# Minibinder mutations against the regulatory protein MarR

The target is the regulatory protein MarR from Actinomycetes.

Target sequence: MGLVHDLRRVVVAVELHGGDFAARHGMHATDVRALIALLDRERAGQQATPGWLAAHLGISSASATALVDRMESAGLVERARHDTDRRKITIAVSGDARELGWSFFGPLIDGVLAVTREFSADELDTVRRFLGSVAHAVDRAAPGQES

Starting binder: SDDDDEEILARIGAALLFFFFFPEFLDEYLENNPDDEEERDIIEKLKEIMQNMKEFFERRYKRILSR

In silico complex, binder last:
Amino acid sequence: MGLVHDLRRVVVAVELHGGDFAARHGMHATDVRALIALLDRERAGQQATPGWLAAHLGISSASATALVDRMESAGLVERARHDTDRRKITIAVSGDARELGWSFFGPLIDGVLAVTREFSADELDTVRRFLGSVAHAVDRAAPGQES
Amino acid sequence: SDDDDEEILARIGAALLFFFFFPEFLDEYLENNPDDEEERDIIEKLKEIMQNMKEFFERRYKRILSR
Repeated sequence: MGLVHDLRRVVVAVELHGGDFAARHGMHATDVRALIALLDRERAGQQATPGWLAAHLGISSASATALVDRMESAGLVERARHDTDRRKITIAVSGDARELGWSFFGPLIDGVLAVTREFSADELDTVRRFLGSVAHAVDRAAPGQES
Repeated sequence: SDDDDEEILARIGAALLFFFFFPEFLDEYLENNPDDEEERDIIEKLKEIMQNMKEFFERRYKRILSR
């Protein structure tokens, strides 16, 4: 009972912290989806075009253009030239936006790291296995097609 | 309704941004503190834990998006 409650409290706390970030910057859900997509694309070593972003988010080309315009005006993304075809435009998360995310989430990450140091590597491995096992159990219990 | 789903998706999405930055922050920490091998092992375990947590948030995001 206590363990499941504690896990839920952590999930809610992280969501509320994220919600504060989104609210402070006037971000819509679609803005956040776009930022995640662009960040993941960059980590994969790939460039994002407006067409890619539209397809990835499941929105029209016109909607993707409006989204990028709004995010660029807010300083969240930048347009640049494609590496191999300089006529093509790419979209990337701006350096300022990365720094903003880093500054906002860094203190929370520091706090988690500090707590983690109070545990041995073996204890942390037990926590890892528990969370992995719960995730697996949830996957097996989802025949309803709603998940 | 739609506004409630919008707010929930924004919150969960922003939580996923946290999980995006987590490993990058830890890697920079290790670069600035290279001499502690016990700390490195603990940080690698934490990265694995955070990946499992990220998966919980990804599932929650997908469920709400599909409603």

All structures and effects here come from computed models of the complex, and none is measured.

## Leucine 17 to lysine

Changing binder leucine 17 to lysine is predicted to diminish binding sharply. Leu17, on the first helix, sits among target Phe21, Val32, Ile36 and Phe105. The mutant has no reliable placement, probably because this hydrophobic pocket offers a charged amine no partner.

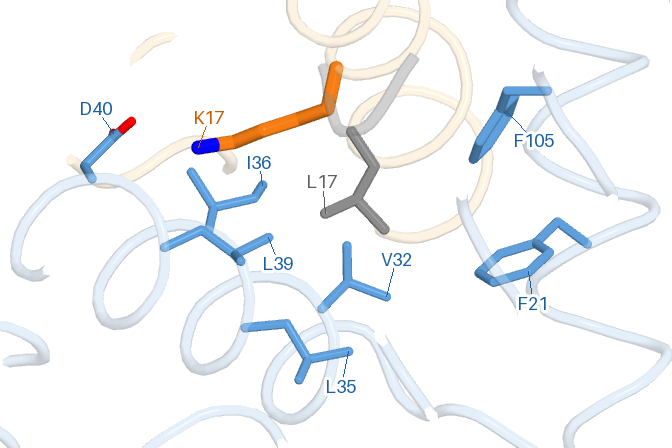
Leucine 17 to lysine, overlaid on the earlier pose near target Phe21, Val32, Ile36 and Phe105, with the old side chain gray, the new one orange and the target blue. In every panel, a dashed line is a polar contact in that particular model; the text follows the consensus of the predictions, so the two can differ.

## Glutamate 48 to tyrosine, phenylalanine 57 to tryptophan

With these second-helix mutations, predicted binding is reduced. Binder Glu48 forms a salt bridge with target Arg128, while Phe57 rests against target Val11, Val14 and Glu15. The new pose is uncertain, and either the lost charge or the larger ring could be responsible.

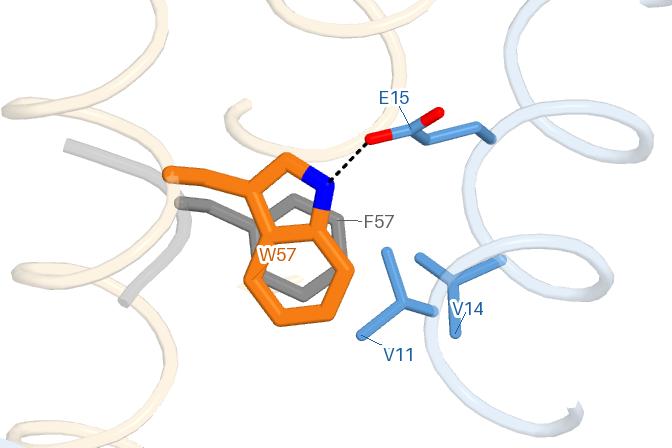
Phenylalanine 57 to tryptophan, with target Val11, Val14 and Glu15.

## Alanine 15 to arginine, phenylalanine 18 to tyrosine

Predicted binding is greatly reduced for this first-helix pair. Binder Ala15 lies against target Val14, and Phe18 nestles among target Phe105, Leu108 and Ile109. No dependable pose emerges. Arginine may be too large, or the tyrosine hydroxyl costly to bury.

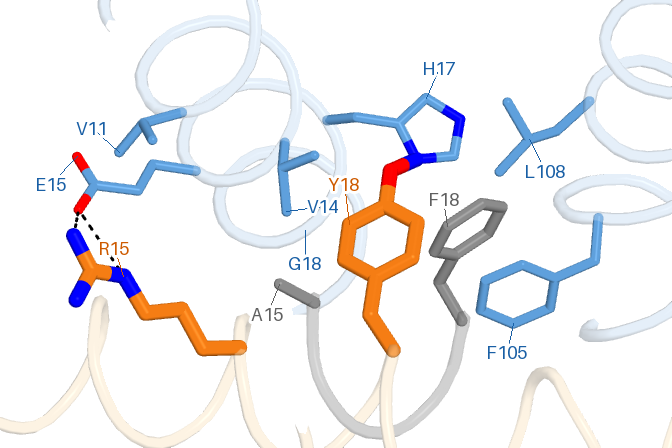
Alanine 15 to arginine and phenylalanine 18 to tyrosine, with target Val14, Phe105 and Leu108.

## Isoleucine 12 to methionine, leucine 65 to tyrosine

This mutant leaves predicted binding essentially unchanged. On the first helix, Met12 only grazes target Glu15, which Ile12 contacts more fully. Near the binder's C-terminus, Tyr65 lies against target Arg33, which Leu65 hardly reaches. The effects may be small or may cancel, and the starting design remains the running best.

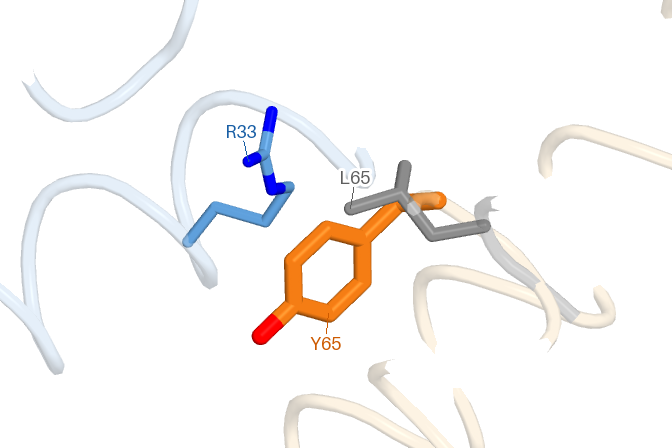
Leucine 65 to tyrosine, with target Arg33.

## Phenylalanine 57 to lysine

Replacing binder phenylalanine 57 with lysine is predicted to diminish binding severely. Lysine could in principle pair with target Glu15, yet the model finds no convincing pose. Covering target Val11 and Val14 with a nonpolar ring appears to matter more.

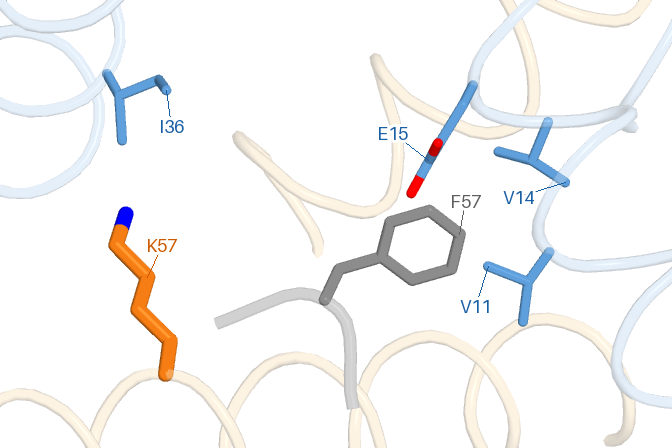
Phenylalanine 57 to lysine, overlaid on the earlier pose near target Val11, Val14 and Glu15.

## Leucine 17 to glutamine, phenylalanine 21 to tyrosine

Together, these mutations are predicted to diminish binding. Binder Leu17 fills its hydrophobic pocket, and Phe21, a helical turn away, lies against target Gly101, Trp102 and Phe105. The mutant's placement is unclear. Both mutations bring polar groups to nonpolar surfaces, so either could be the cause.

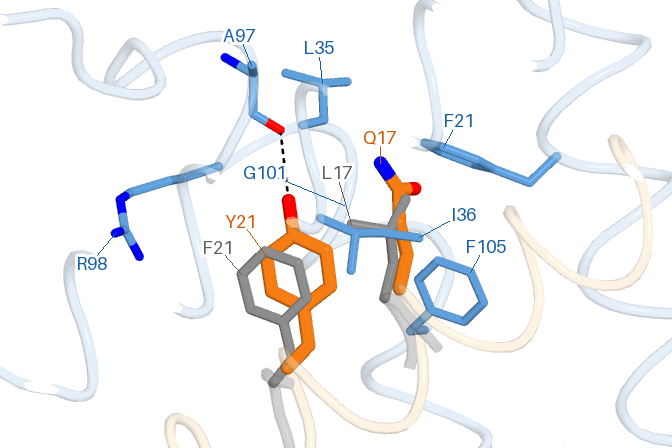
Leucine 17 to glutamine and phenylalanine 21 to tyrosine, with target Phe21, Ile36, Gly101 and Phe105.

## Isoleucine 42 to glutamine

Changing isoleucine 42 to glutamine is predicted to boost binding. Ile42, on the binder's second helix, touches target Thr116 and Leu124. Gln42 keeps the Leu124 contact and hydrogen-bonds to the backbone of target Phe119, in a loop. Loops often leave backbone groups free to pair with an amide, which plausibly explains the gain. This mutant becomes the running best.

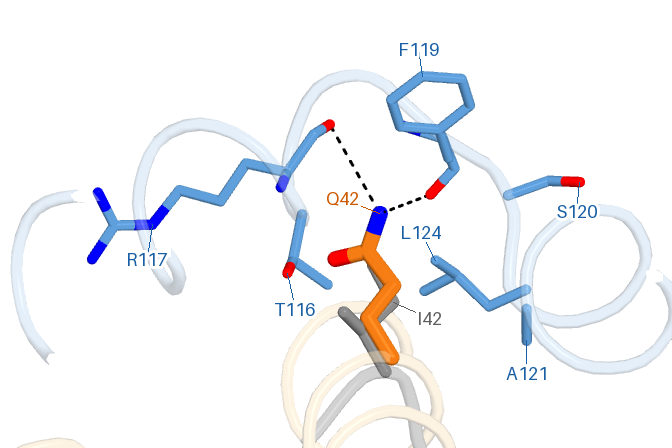
Isoleucine 42 to glutamine, with target Thr116, Phe119 and Leu124.

## Phenylalanine 22 to isoleucine

Predicted binding holds steady when phenylalanine 22 becomes isoleucine. Binder Phe22, on the first helix, reaches target Ile109 and Val112, whereas Ile22 keeps only Ile109. A smaller hydrophobic residue seems sufficient, but the mutation is not carried forward.

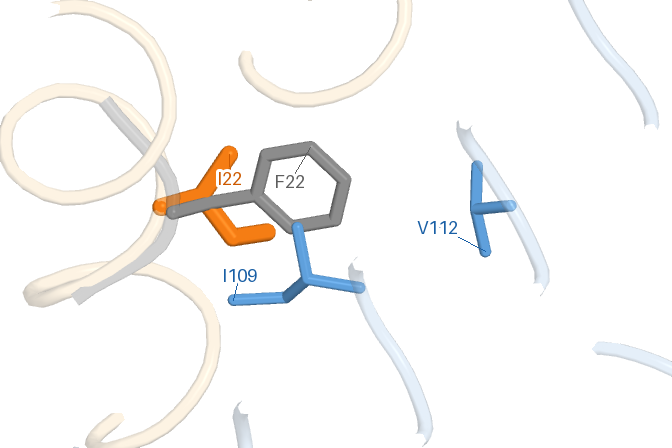
Phenylalanine 22 to isoleucine, with target Ile109 and Val112.

## Leucine 26 to glutamine, isoleucine 43 to aspartate

This pair is predicted to diminish binding heavily. In the starting design, binder Leu26 and Ile43 converge on target Leu113 from opposite helices. The mutant cannot be positioned with confidence. Polar replacements may uncover that leucine or loosen the binder's own fold.

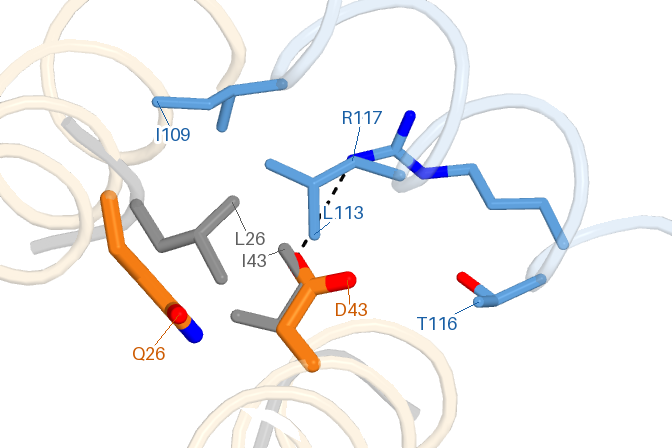
Leucine 26 to glutamine and isoleucine 43 to aspartate, with target Ile109, Leu113, Thr116 and Arg117.

## Isoleucine 49 to methionine

With methionine replacing isoleucine 49 on the second helix, predicted binding is reduced. Binder Ile49 fits against target Leu124, Val127 and Arg128. Met49 trades Leu124 for Leu131, and binder Gln42 loses its hydrogen bond to target Phe119. The longer, unbranched side chain may shift how the helix sits.

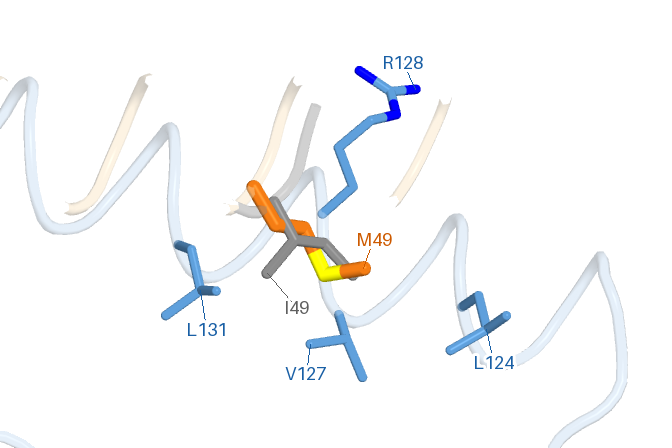
Isoleucine 49 to methionine, with target Leu124, Val127, Arg128 and Leu131.

## Phenylalanine 25 to asparagine, lysine 45 to arginine

Predicted binding is much reduced in this mutant. Binder Phe25 spans target Trp102, Gly106, Ile109 and Asp110, while Lys45 forms a salt bridge with target Asp125. The resulting pose is unreliable. Arginine preserves the charge, so losing the ring is the likelier cause, though neither mutation is tested alone.

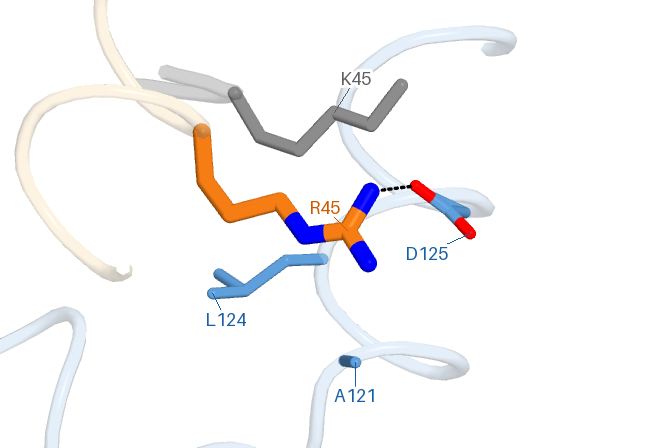
Lysine 45 to arginine, with target Ala121, Leu124 and Asp125.

## Glutamate 6 to glutamine

Changing glutamate 6 to glutamine leaves predicted binding about the same. Near the binder's N-terminus, Glu6 hydrogen-bonds to the backbone of target Ala29, which Gln6 merely brushes. That bond seems to contribute little, and Glu6 stays.

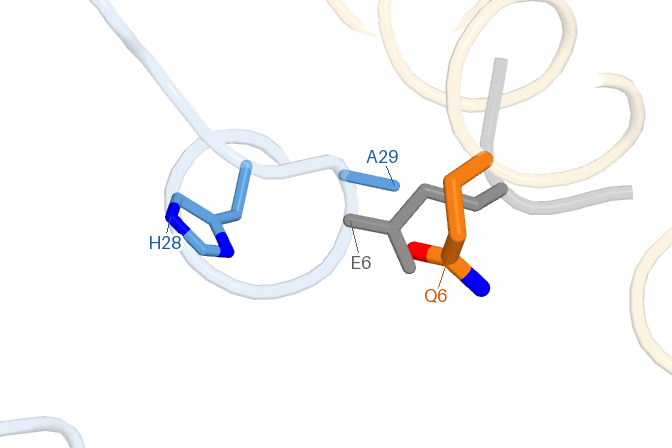
Glutamate 6 to glutamine, with target His28 and Ala29.

## Phenylalanine 20 to tyrosine, proline 23 to leucine

Predicted binding is greatly improved by this first-helix pair. Like Phe20, binder Tyr20 lies against target Leu39 and Arg43, although a backbone hydrogen bond to Arg43 disappears. Leu23, like the proline, scarcely meets Arg43. Nearby, binder Asp27 gains a salt bridge with Arg43 and Phe25 reaches target Leu113, while binder Glu24 loses its bridge to target Arg98.

Removing proline may let the helix settle differently, and tyrosine may suit the polar surroundings of Arg43. Neither can be credited alone, and both enter the running best.

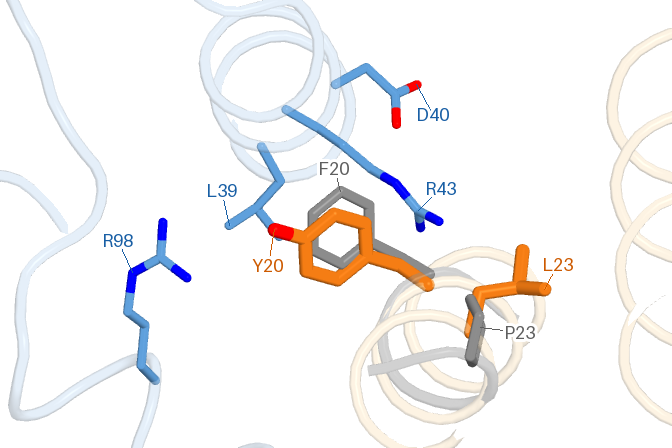
Phenylalanine 20 to tyrosine and proline 23 to leucine, with target Leu39, Asp40, Arg43 and Arg98.

## Alanine 14 to glycine

Trimming alanine 14 to glycine is predicted to boost binding. Binder Ala14 presses against target Gly18, whereas Gly14 only skims target Gly18, Val32 and Phe105. Binder Glu6 regains its hydrogen bond to target Ala29, lost with the previous mutant, and binder Arg11 reaches target Leu16. Glycine usually destabilizes helices, but here losing the methyl group may let the first helix sit closer. Gly14 joins the running best.

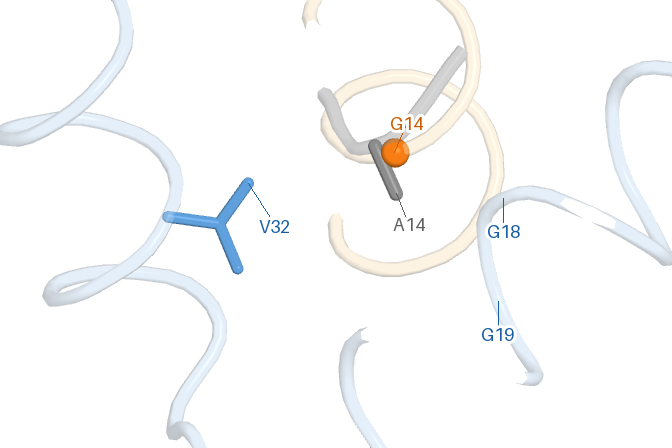
Alanine 14 to glycine, with target Gly18, Gly19 and Val32.

## Lysine 45 to glutamate, lysine 62 to glutamate

After these second-helix charge reversals, predicted binding is roughly unchanged. Binder Lys45 pairs with target Asp125 but sits near the like-charged Arg128, and Glu45 has the opposite arrangement. Glu62 forms a salt bridge with target Arg33, where Lys62 has no lasting contact, while binder Glu48 loses its bridge to Arg128. Gains and losses appear to balance, and neither mutation is kept.

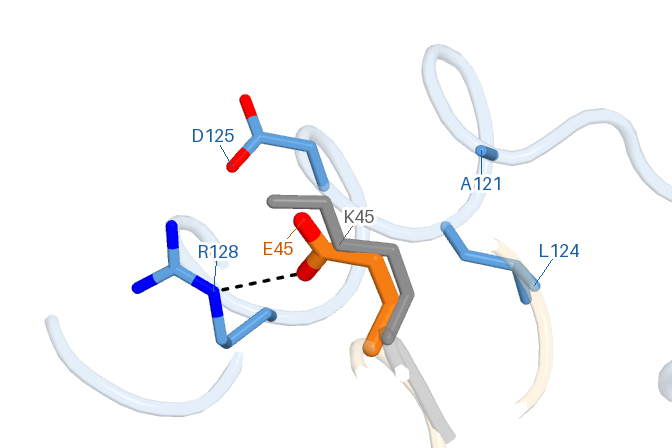
Lysine 45 to glutamate, with target Ala121, Leu124, Asp125 and Arg128.

## Phenylalanine 21 to lysine

Changing binder phenylalanine 21 to lysine is predicted to diminish binding. In the running best, the ring contacts target Arg98, Gly101, Trp102 and Phe105. Lys21 retains only Trp102, and binder Glu24 loses its salt bridge with target Arg43. A flexible, charged chain seems a poor substitute on this largely aromatic surface.

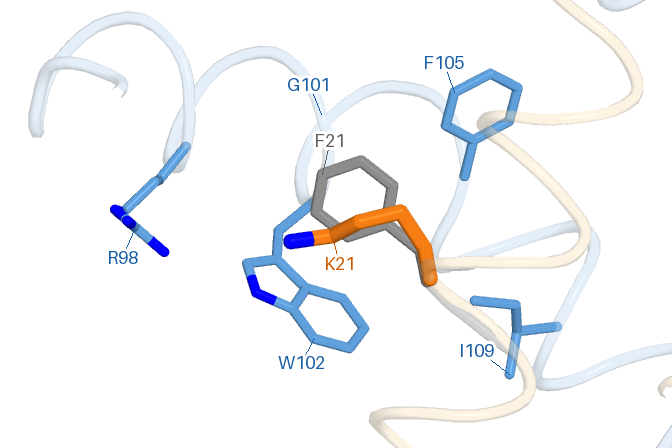
Phenylalanine 21 to lysine, with target Arg98, Gly101, Trp102 and Phe105.

## The final design and what MarR favors

The best design carries Gly14, Tyr20, Leu23 and Gln42. Its predicted binding is greatly improved over the start, and its interface is modelled with confidence.

Final binder: SDDDDEEILARIGGALLFFYFFLEFLDEYLENNPDDEEERDQIEKLKEIMQNMKEFFERRYKRILSR

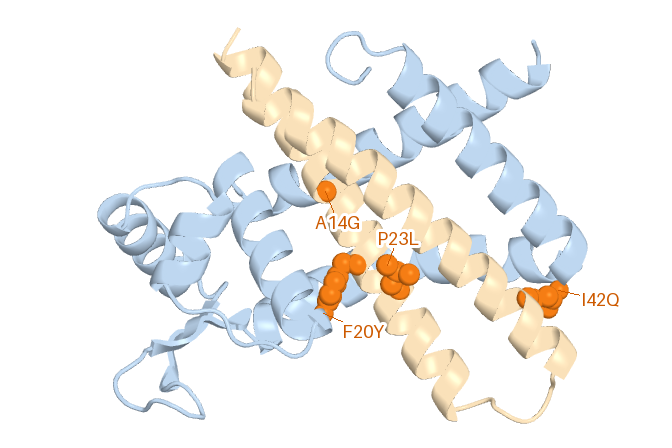
The final complex, with the target pale blue, the binder pale orange and the side chains that differ from the start as orange spheres.

The predictions favor a hydrophobic core: binder Leu17 in the pocket by target Val32 and Ile36, Phe21 against target Trp102 and Phe105, Phe57 facing the helix that bears target Glu15, and Ile49 rather than methionine beside target Val127. Binder Phe18, Phe25, Leu26 and Ile43 also look worth keeping, though they are tested only in double mutants. Position 22 tolerates a smaller hydrophobic residue.

Around that core, the models favor glycine at binder position 14, glutamine at 42 to reach the target's loop backbone, and Tyr20 together with Leu23 near target Arg43. Rearranging peripheral salt bridges brings no predicted gain. Above all, the predictions argue against placing charged or polar side chains on the target's hydrophobic patches.